# Side-chain chemistry at the interface of a MOSC domain and a minibinder

The target is a MOSC domain-containing protein from Bradymonadales, and the sequence shown may be just one domain of it.

Target sequence: MSEHWQGTLQQIWICAERGGTPAATEQAQAVAGTGLRGDRYFSPSLQRDPARQVTLIASEVLDEVALHHKIDLRDGRHRRQLVVNGVPLNDLVGQEFLVGSVRLKGVELCEPCSRMARLSGEKNAIKAFVHRGGLNAEILIGGDLSPGTTILPVPPLQGRLPL

The binder is a helical miniprotein of 86 residues.

Starting sequence: MFELSEKEREAYKEMYKAFKEFKKKGKDDIELQRAVKKIAKEYDIDEVLYKYAYFLLFELDEKIGDKFSAEEIVELMAKYLKSFFN

Here is the predicted structure of the unmutated complex.
């Protein structure tokens, strides 16, 4: 795996209520241990499962699926929160990375589910997104998020510093 | 070969001072993020460099706490970046 990738946060999607319509936003607050403020899964008084705090999906996959499978979810129907570009999401399971000053840790792949399949059509949506449906991540350090923010790898200090 | 400039080292020292104030007062991460970004703007620090500074402030604090001076912390940050970018 290359250590020298650099990506960009392209879009932030927030859905204020369960079952609601996701809306693109120009700013969001990531809260460590919890999620994105204002999203349907955010609870200010409750620690969330590391796998249920924030979701990411690659814009490259959304574009490819739209082009080759004629399933266009770029209006937010992917139901992920952070649309990223140039980020090797599948390689980030178990790895920490930066979205600006926000520190995330990949927990598990966000595989296509029945909800995503219903929005996109059944057979082709599942096959189109299998093993590239995105990443579920834990928020280790919170902060402000906005489109255009740089996304960076953070290799561990071990072996780089005499500590 | 990557190397932090004197200007960048001075900015990192100011960011470390802001971090220590953040910890002392128990302020939230958003206030610290904004303070670090303001210092980066004042010193004209590259976006990538101040984002790594922010990460390193938390990481070094976790690993070594208050064992080192501000100057030593900045040199550890510089060494990390040199190791990573080379």
């Amino acid at each position: 795996m290359s250590e020298h990738w650099q990506g960009t946060l392209q879009q932030i999607w927030i859905c204020a209520e369960r079952g609601g319509t996701p809306a693109a936003t120009e700013q969001a607050q990531a809260v460590a241990g919890t999620g994105l403020r204002g999203d349907r899964y955010f609870s200010p008084s409750l620690q969330r499962d590391p796998a249920r705090q924030v979701t990411l999906i690659a814009s490259e996959v959304l574009d490819e699926v739209a082009l080759h499978h004629k399933i266009d979810l770029r209006d937010g129907r992917h139901r992920r929160q952070l649309v990223v570009n140039g980020v090797p999401l599948n390689d980030l399971v178990g790895q920490e990375f930066l979205v600006g000053s926000v520190r995330l840790k990949g927990v598990e792949l966000c595989e296509p589910c029945s909800r995503m399949a219903r929005l996109s059509g059944e057979k082709n949506a599942i096959k189109a997104f299998v093993h590239r449906g995105g990443l579920n991540a834990e928020i280790l350090i919170g902060g402000d998020l906005s489109p255009g923010t740089t996304i960076l790898p953070v290799p561990p200090l071990q072996g780089r510093l005499p500590l | 070969m990557f190397e932090l400039s004197e200007k960048e080292r001075e900015a990192y020292k100011e960011m470390y001072k802001a971090f220590k104030e953040f910890k002392k007062k128990g302020k939230d991460d958003i206030e610290l993020q904004r303070a670090v970004k303001k210092i980066a703007k004042e010193y004209d620090i590259d976006e990538v460099l101040y984002k790594y500074a922010y990460f390193l402030l938390f990481e070094l604090d976790e690993k070594i706490g208050d064992k080192f001076s501000a100057e030593e912390i900045v040199e550890l940050m510089a060494k990390y970046l040199k190791s990573f970018f080379n």

The target's site combines strand residues, including L98, R103, I141, D144 and L152, with loops carrying G100, S101 and the stretch from P153 to L163. All structures and changes in binding described here are predicted, not measured.

Each design is compared with the incumbent, the best design so far. Edited residues belong to the binder, and the residues they touch belong to the target.

## 1. Design with K51T

K51 lies in helix 3. The starting design cannot be placed reliably on the target, so the lysine has no contacts to describe.

This design comes out far ahead in the prediction and becomes the incumbent. T51 nestles against L98, G100 and L152. A short side chain probably fits this largely nonpolar patch, where a long, charged lysine would be hard to bury.

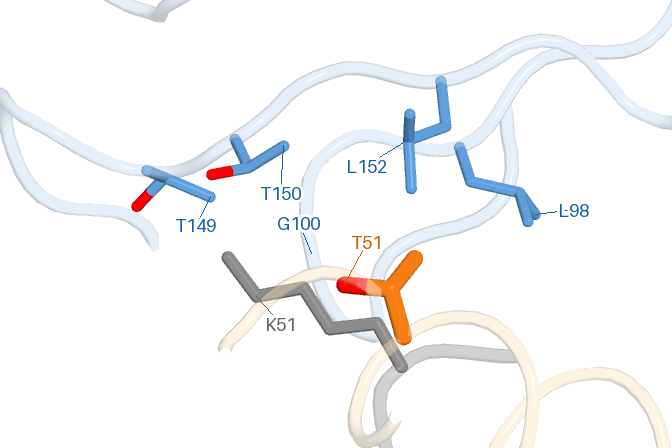
K51T near the target's L98, G100 and L152, with the old side chain gray, the new one orange and target residues blue. Throughout, dashed lines are the polar contacts of just the one model drawn; the discussion ignores those that don't recur across predictions.

## 2. Design with F55R

F55, a turn further along helix 3, rests against L98, R103, V154 and L157.

Predicted binding is greatly reduced, and F55 stays. Arginine keeps L98 and V154 and hydrogen-bonds to the backbone of P155, but it loses L157 and brings a positive charge close to R103. Repulsion and poorer hydrophobic packing likely outweigh the new bond.

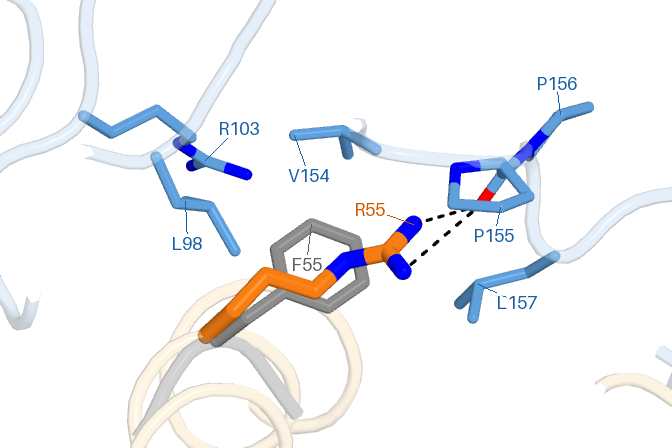
F55R beside the target's L98, R103, V154, P155 and L157.

## 3. Design with I30H and Y52L

I30 in helix 2 touches Q29 and G143. Y52 in helix 3 lies against L98 and L152 and hydrogen-bonds to the backbone of P153.

The pair comes out behind in the prediction and is dropped. H30 adds contact with D144 and hydrogen bonds to the backbones of A30 and G143, while L52 retains only L152. Losing the tyrosine's ring and hydroxyl may cost more than histidine gains, though neither edit is tested alone.

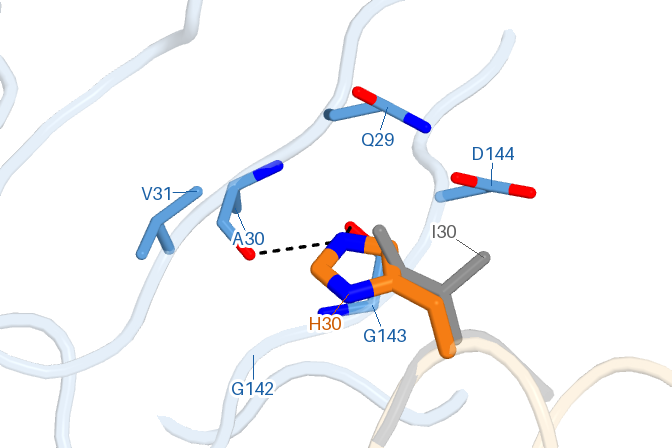
I30H with the target's Q29, A30, G143 and D144.

## 4. Design with Q33H and F84Q

Q33 in helix 2 sits against S101, G143 and D144, hydrogen-bonding to S101 and the backbone of D144. F84 in helix 4 touches E3, H4, P155 and R160.

The prediction puts this design far behind, so neither edit is kept. H33 loses the backbone bond, and Q84 touches only P155. Either the missing bond or the lost nonpolar surface could be responsible.

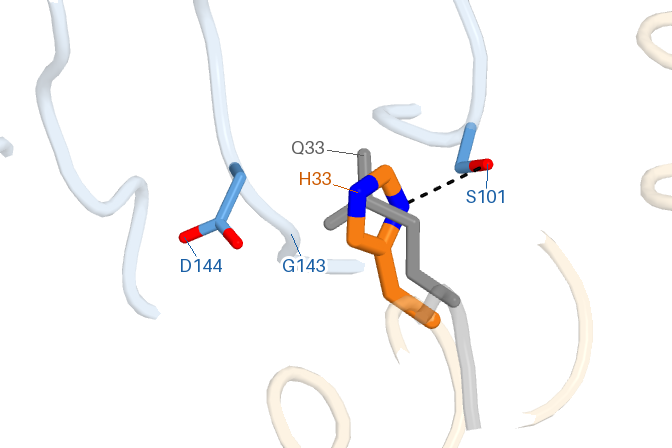
Q33H next to the target's S101, G143 and D144.

## 5. Design with Y54K

Y54 in helix 3 leans on S101.

Predicted binding is sharply reduced, and the tyrosine remains. K54 hydrogen-bonds to S101, but the binder's D29 and Q33 lose contact with the target's G142 and G143, respectively. The ring may help seat neighboring helix 2 in a way that flexible lysine cannot.

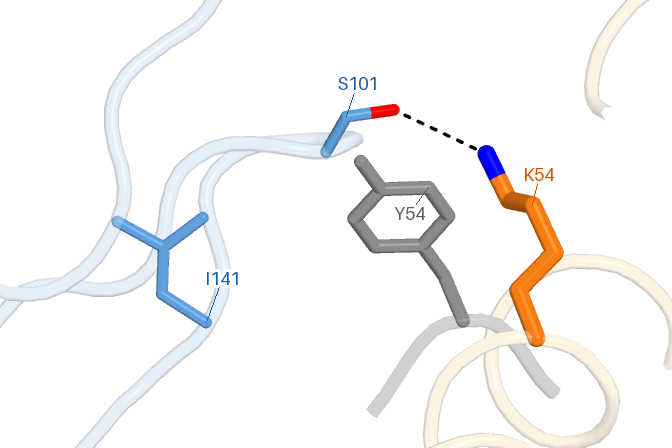
Y54K near the target's S101 and I141.

## 6. Design with Y50W and Y80H

Y50 in helix 3 only grazes S101. Y80 in helix 4 lies against L157, R160 and L161.

Together the edits come out far behind in the prediction and are discarded. W50 merely brushes G100 and S101, H80 loses R160, and helix 2 again gives up contacts with the target's G142 and G143. Extra bulk at 50 or a smaller, more polar ring at 80 might explain the result.

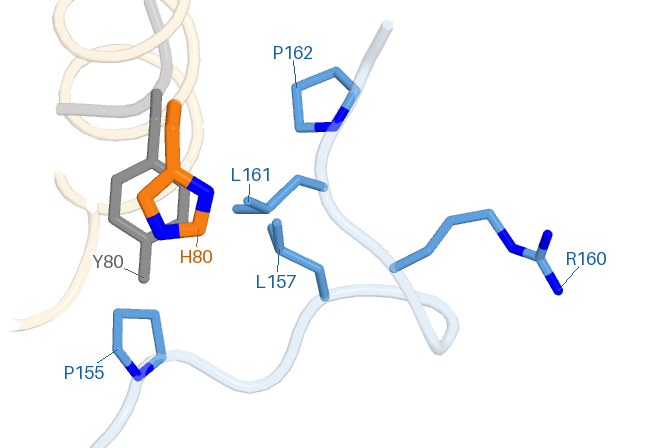
Y80H among the target's L157, R160 and L161.

## 7. Design with F84I

F84, near the end of helix 4, contacts E3, H4, P155 and R160.

Predicted binding is improved, and this design becomes the incumbent. I84 keeps only P155 and R160, but the binder's S83 gains a hydrogen bond to the target's R160, and the binder's K79 now meets the target's L161. A compact hydrophobic side chain may let helix 4 settle better against the loop.

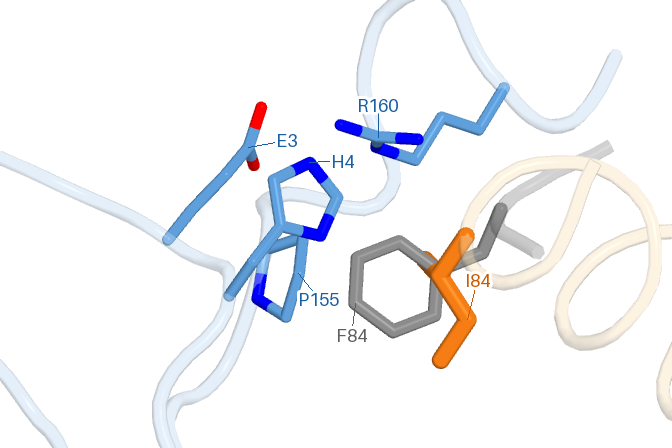
F84I with the target's E3, H4, P155 and R160.

## 8. Design with I84S

The newly installed I84 rests on P155 and R160.

This design falls behind in the prediction, so isoleucine is retained. Serine hydrogen-bonds to R160 but leaves P155. Nonpolar contact with the proline appears to be worth more than that bond, which would also fit the earlier result with glutamine, a polar residue.

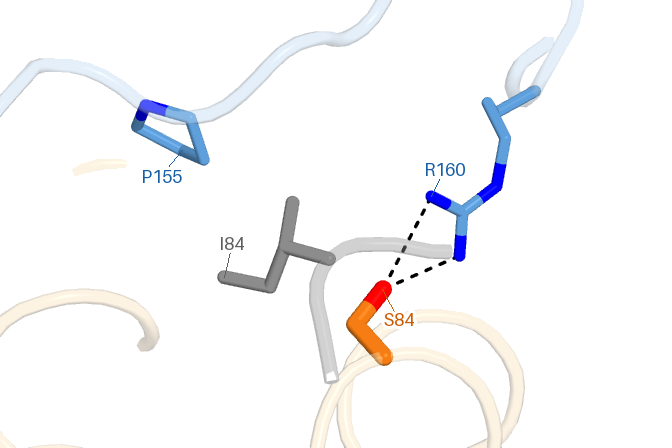
I84S beside the target's P155 and R160.

## 9. Design with K79Y

K79 in helix 4 lies along L161 and P162.

Predicted binding is reduced, and K79 stays. Tyrosine finds no lasting contact, and the binder's Y80 loses its hold on the target's R160 and P155 backbone. Lysine's flexible hydrocarbon stem probably follows this loop better than a rigid ring does.

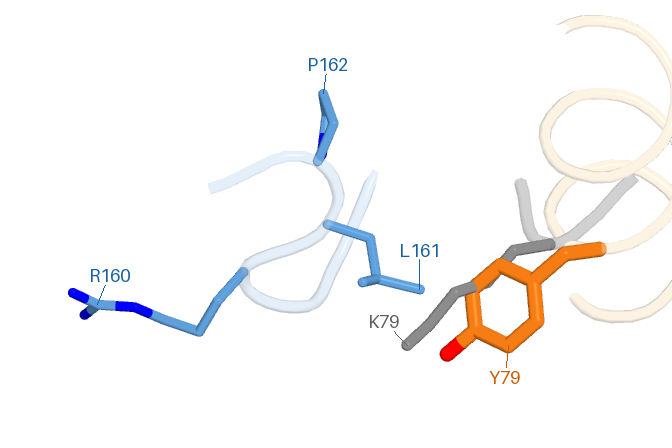
K79Y near the target's R160, L161 and P162.

## 10. Design with T51W

T51 sits against L98, G100 and L152.

The design comes out far behind in the prediction, leaving threonine in place. W51 touches G100 and S101 but neither leucine, and the binder's Y52 also loses the target's L98. With both lysine and tryptophan faring poorly, the likely lesson is that there is little room here.

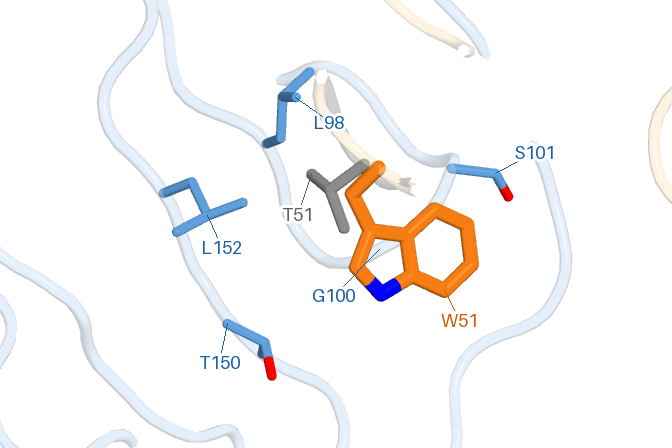
T51W with the target's L98, G100, S101 and L152.

## 11. Design with V48P and Y80H

V48 in helix 3 touches L152. In the current incumbent, Y80 contacts P155, L157, R160 and L161 and hydrogen-bonds to the backbone of P155.

Predicted binding is much reduced, and both edits are dropped. P48 still touches L152, whereas H80 contacts only L161 and P162, without the hydrogen bond. Histidine may be too short to replace tyrosine, but proline can also disturb a helix, so the cause is unresolved.

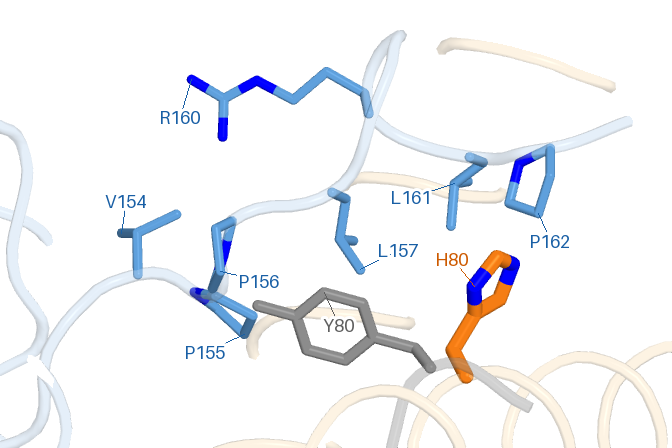
Y80H along the target's loop, including P155, L157, R160, L161 and P162.

## 12. Design with Y52F and Y80R

Both tyrosines hydrogen-bond to the target's backbone: Y52 at P153, while touching L98 and L152, and Y80 at P155, while lying against the surrounding loop.

In the prediction this pair lands far behind, and the incumbent stands. F52 keeps both leucines and adds P155, but has no hydroxyl to bond with. R80 touches only R160, a residue of the same charge. The loss of both backbone bonds and the repulsion are plausible causes that cannot be separated here.

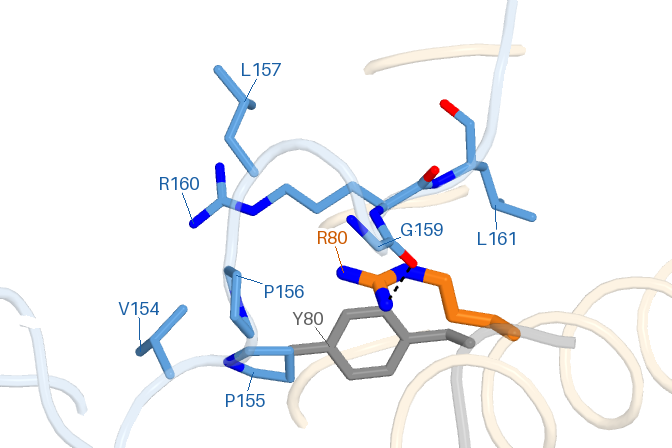
Y80R near the target's P155, L157, R160 and L161.

## 13. Design with D29T and R34G

In helix 2, D29 touches G142 and hydrogen-bonds to its backbone, while R34 forms a salt bridge with D144.

Predicted binding is essentially unchanged, and the incumbent is kept. T29 preserves the backbone bond, and G34 makes no persistent contact. The salt bridge may contribute little, or new contacts may offset its loss, such as hydrogen bonds from the binder's E47 to the target's T150.

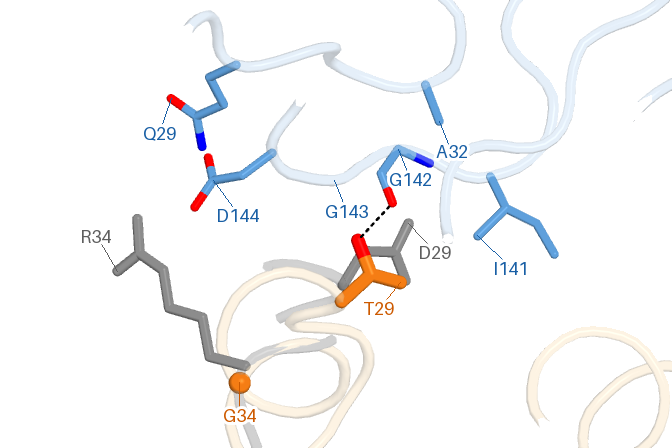
D29T and R34G near the target's G142, G143 and D144.

## 14. Design with L60Q

L60 in helix 3 makes only glancing contact with L157, L161 and L163.

The edit comes out far behind in the prediction and is not carried forward. Q60 touches L161, while the binder's F55 loses the target's L157 and its K79 loses the target's P162. Such light original contacts hardly explain so large an effect. Leucine may support the binder's own packing or suit these nonpolar surroundings better than an amide.

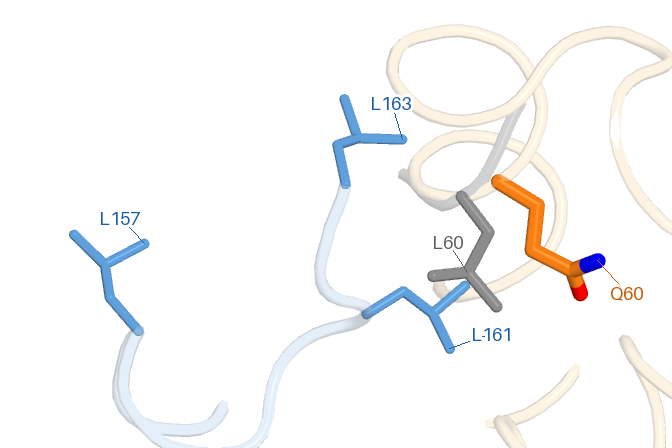
L60Q facing the target's L157, L161 and L163.

## 15. Design with E47D and F58H

In helix 3, E47 just brushes T150, and F58 rests against I141.

This design comes out ahead in the prediction, and both edits are kept. D47 lightly touches G148 and T150, H58 still meets I141, and the binder's Y50 gains a hydrogen bond to the target's S101. These modest shifts do not clearly explain the gain, and neither edit can be credited alone.

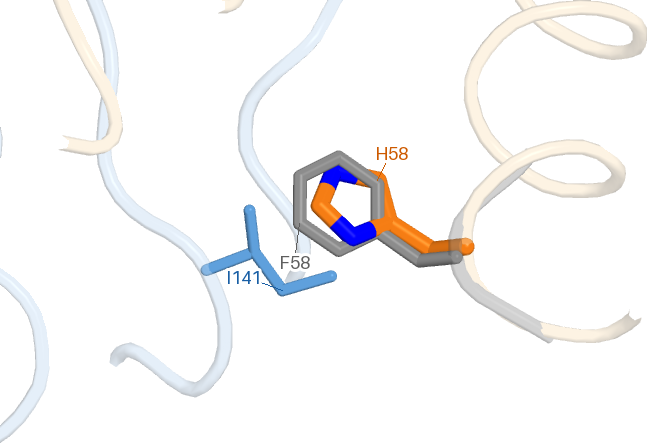
F58H next to the target's I141.

## What the target wants from a binder

The best design overall carries E47D, K51T, F58H and F84I. It comes out far ahead of the start in the prediction, with a confidently modelled interface.

Final sequence: MFELSEKEREAYKEMYKAFKEFKKKGKDDIELQRAVKKIAKEYDIDDVLYTYAYFLLHELDEKIGDKFSAEEIVELMAKYLKSIFN

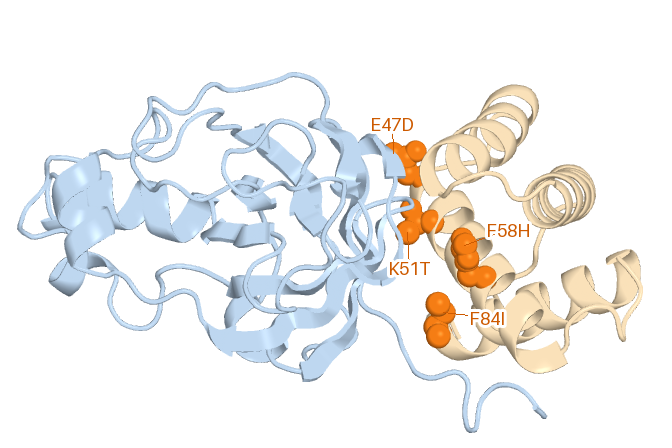
The final complex, with the target pale blue, the binder pale orange and side chains that differ from the start as orange spheres.

Along helix 3, the predictions favor a small residue such as threonine at binder position 51, against the target's L98, G100 and L152. They favor aromatic rings at 54 and 55 and leucine at 60. On helix 4, they favor lysine at 79 and a compact hydrophobe at 84, facing the target's loop from P155 to P162.

Tyrosines at binder positions 52 and 80 combine packing with hydrogen bonds to the target's backbone and seem worth keeping, although they are only ever replaced alongside other edits. The same caution applies to the binder's Q33, which links helix 2 to the target's S101 and D144. The binder's E59 pairs with the target's R103 but is never edited, while the salt bridge from its R34 appears dispensable.

The predictions argue against long or bulky side chains at binder position 51, positive charge beside the target's R103 and possibly R160, and giving up well-fitted nonpolar contact for a hydrogen bond.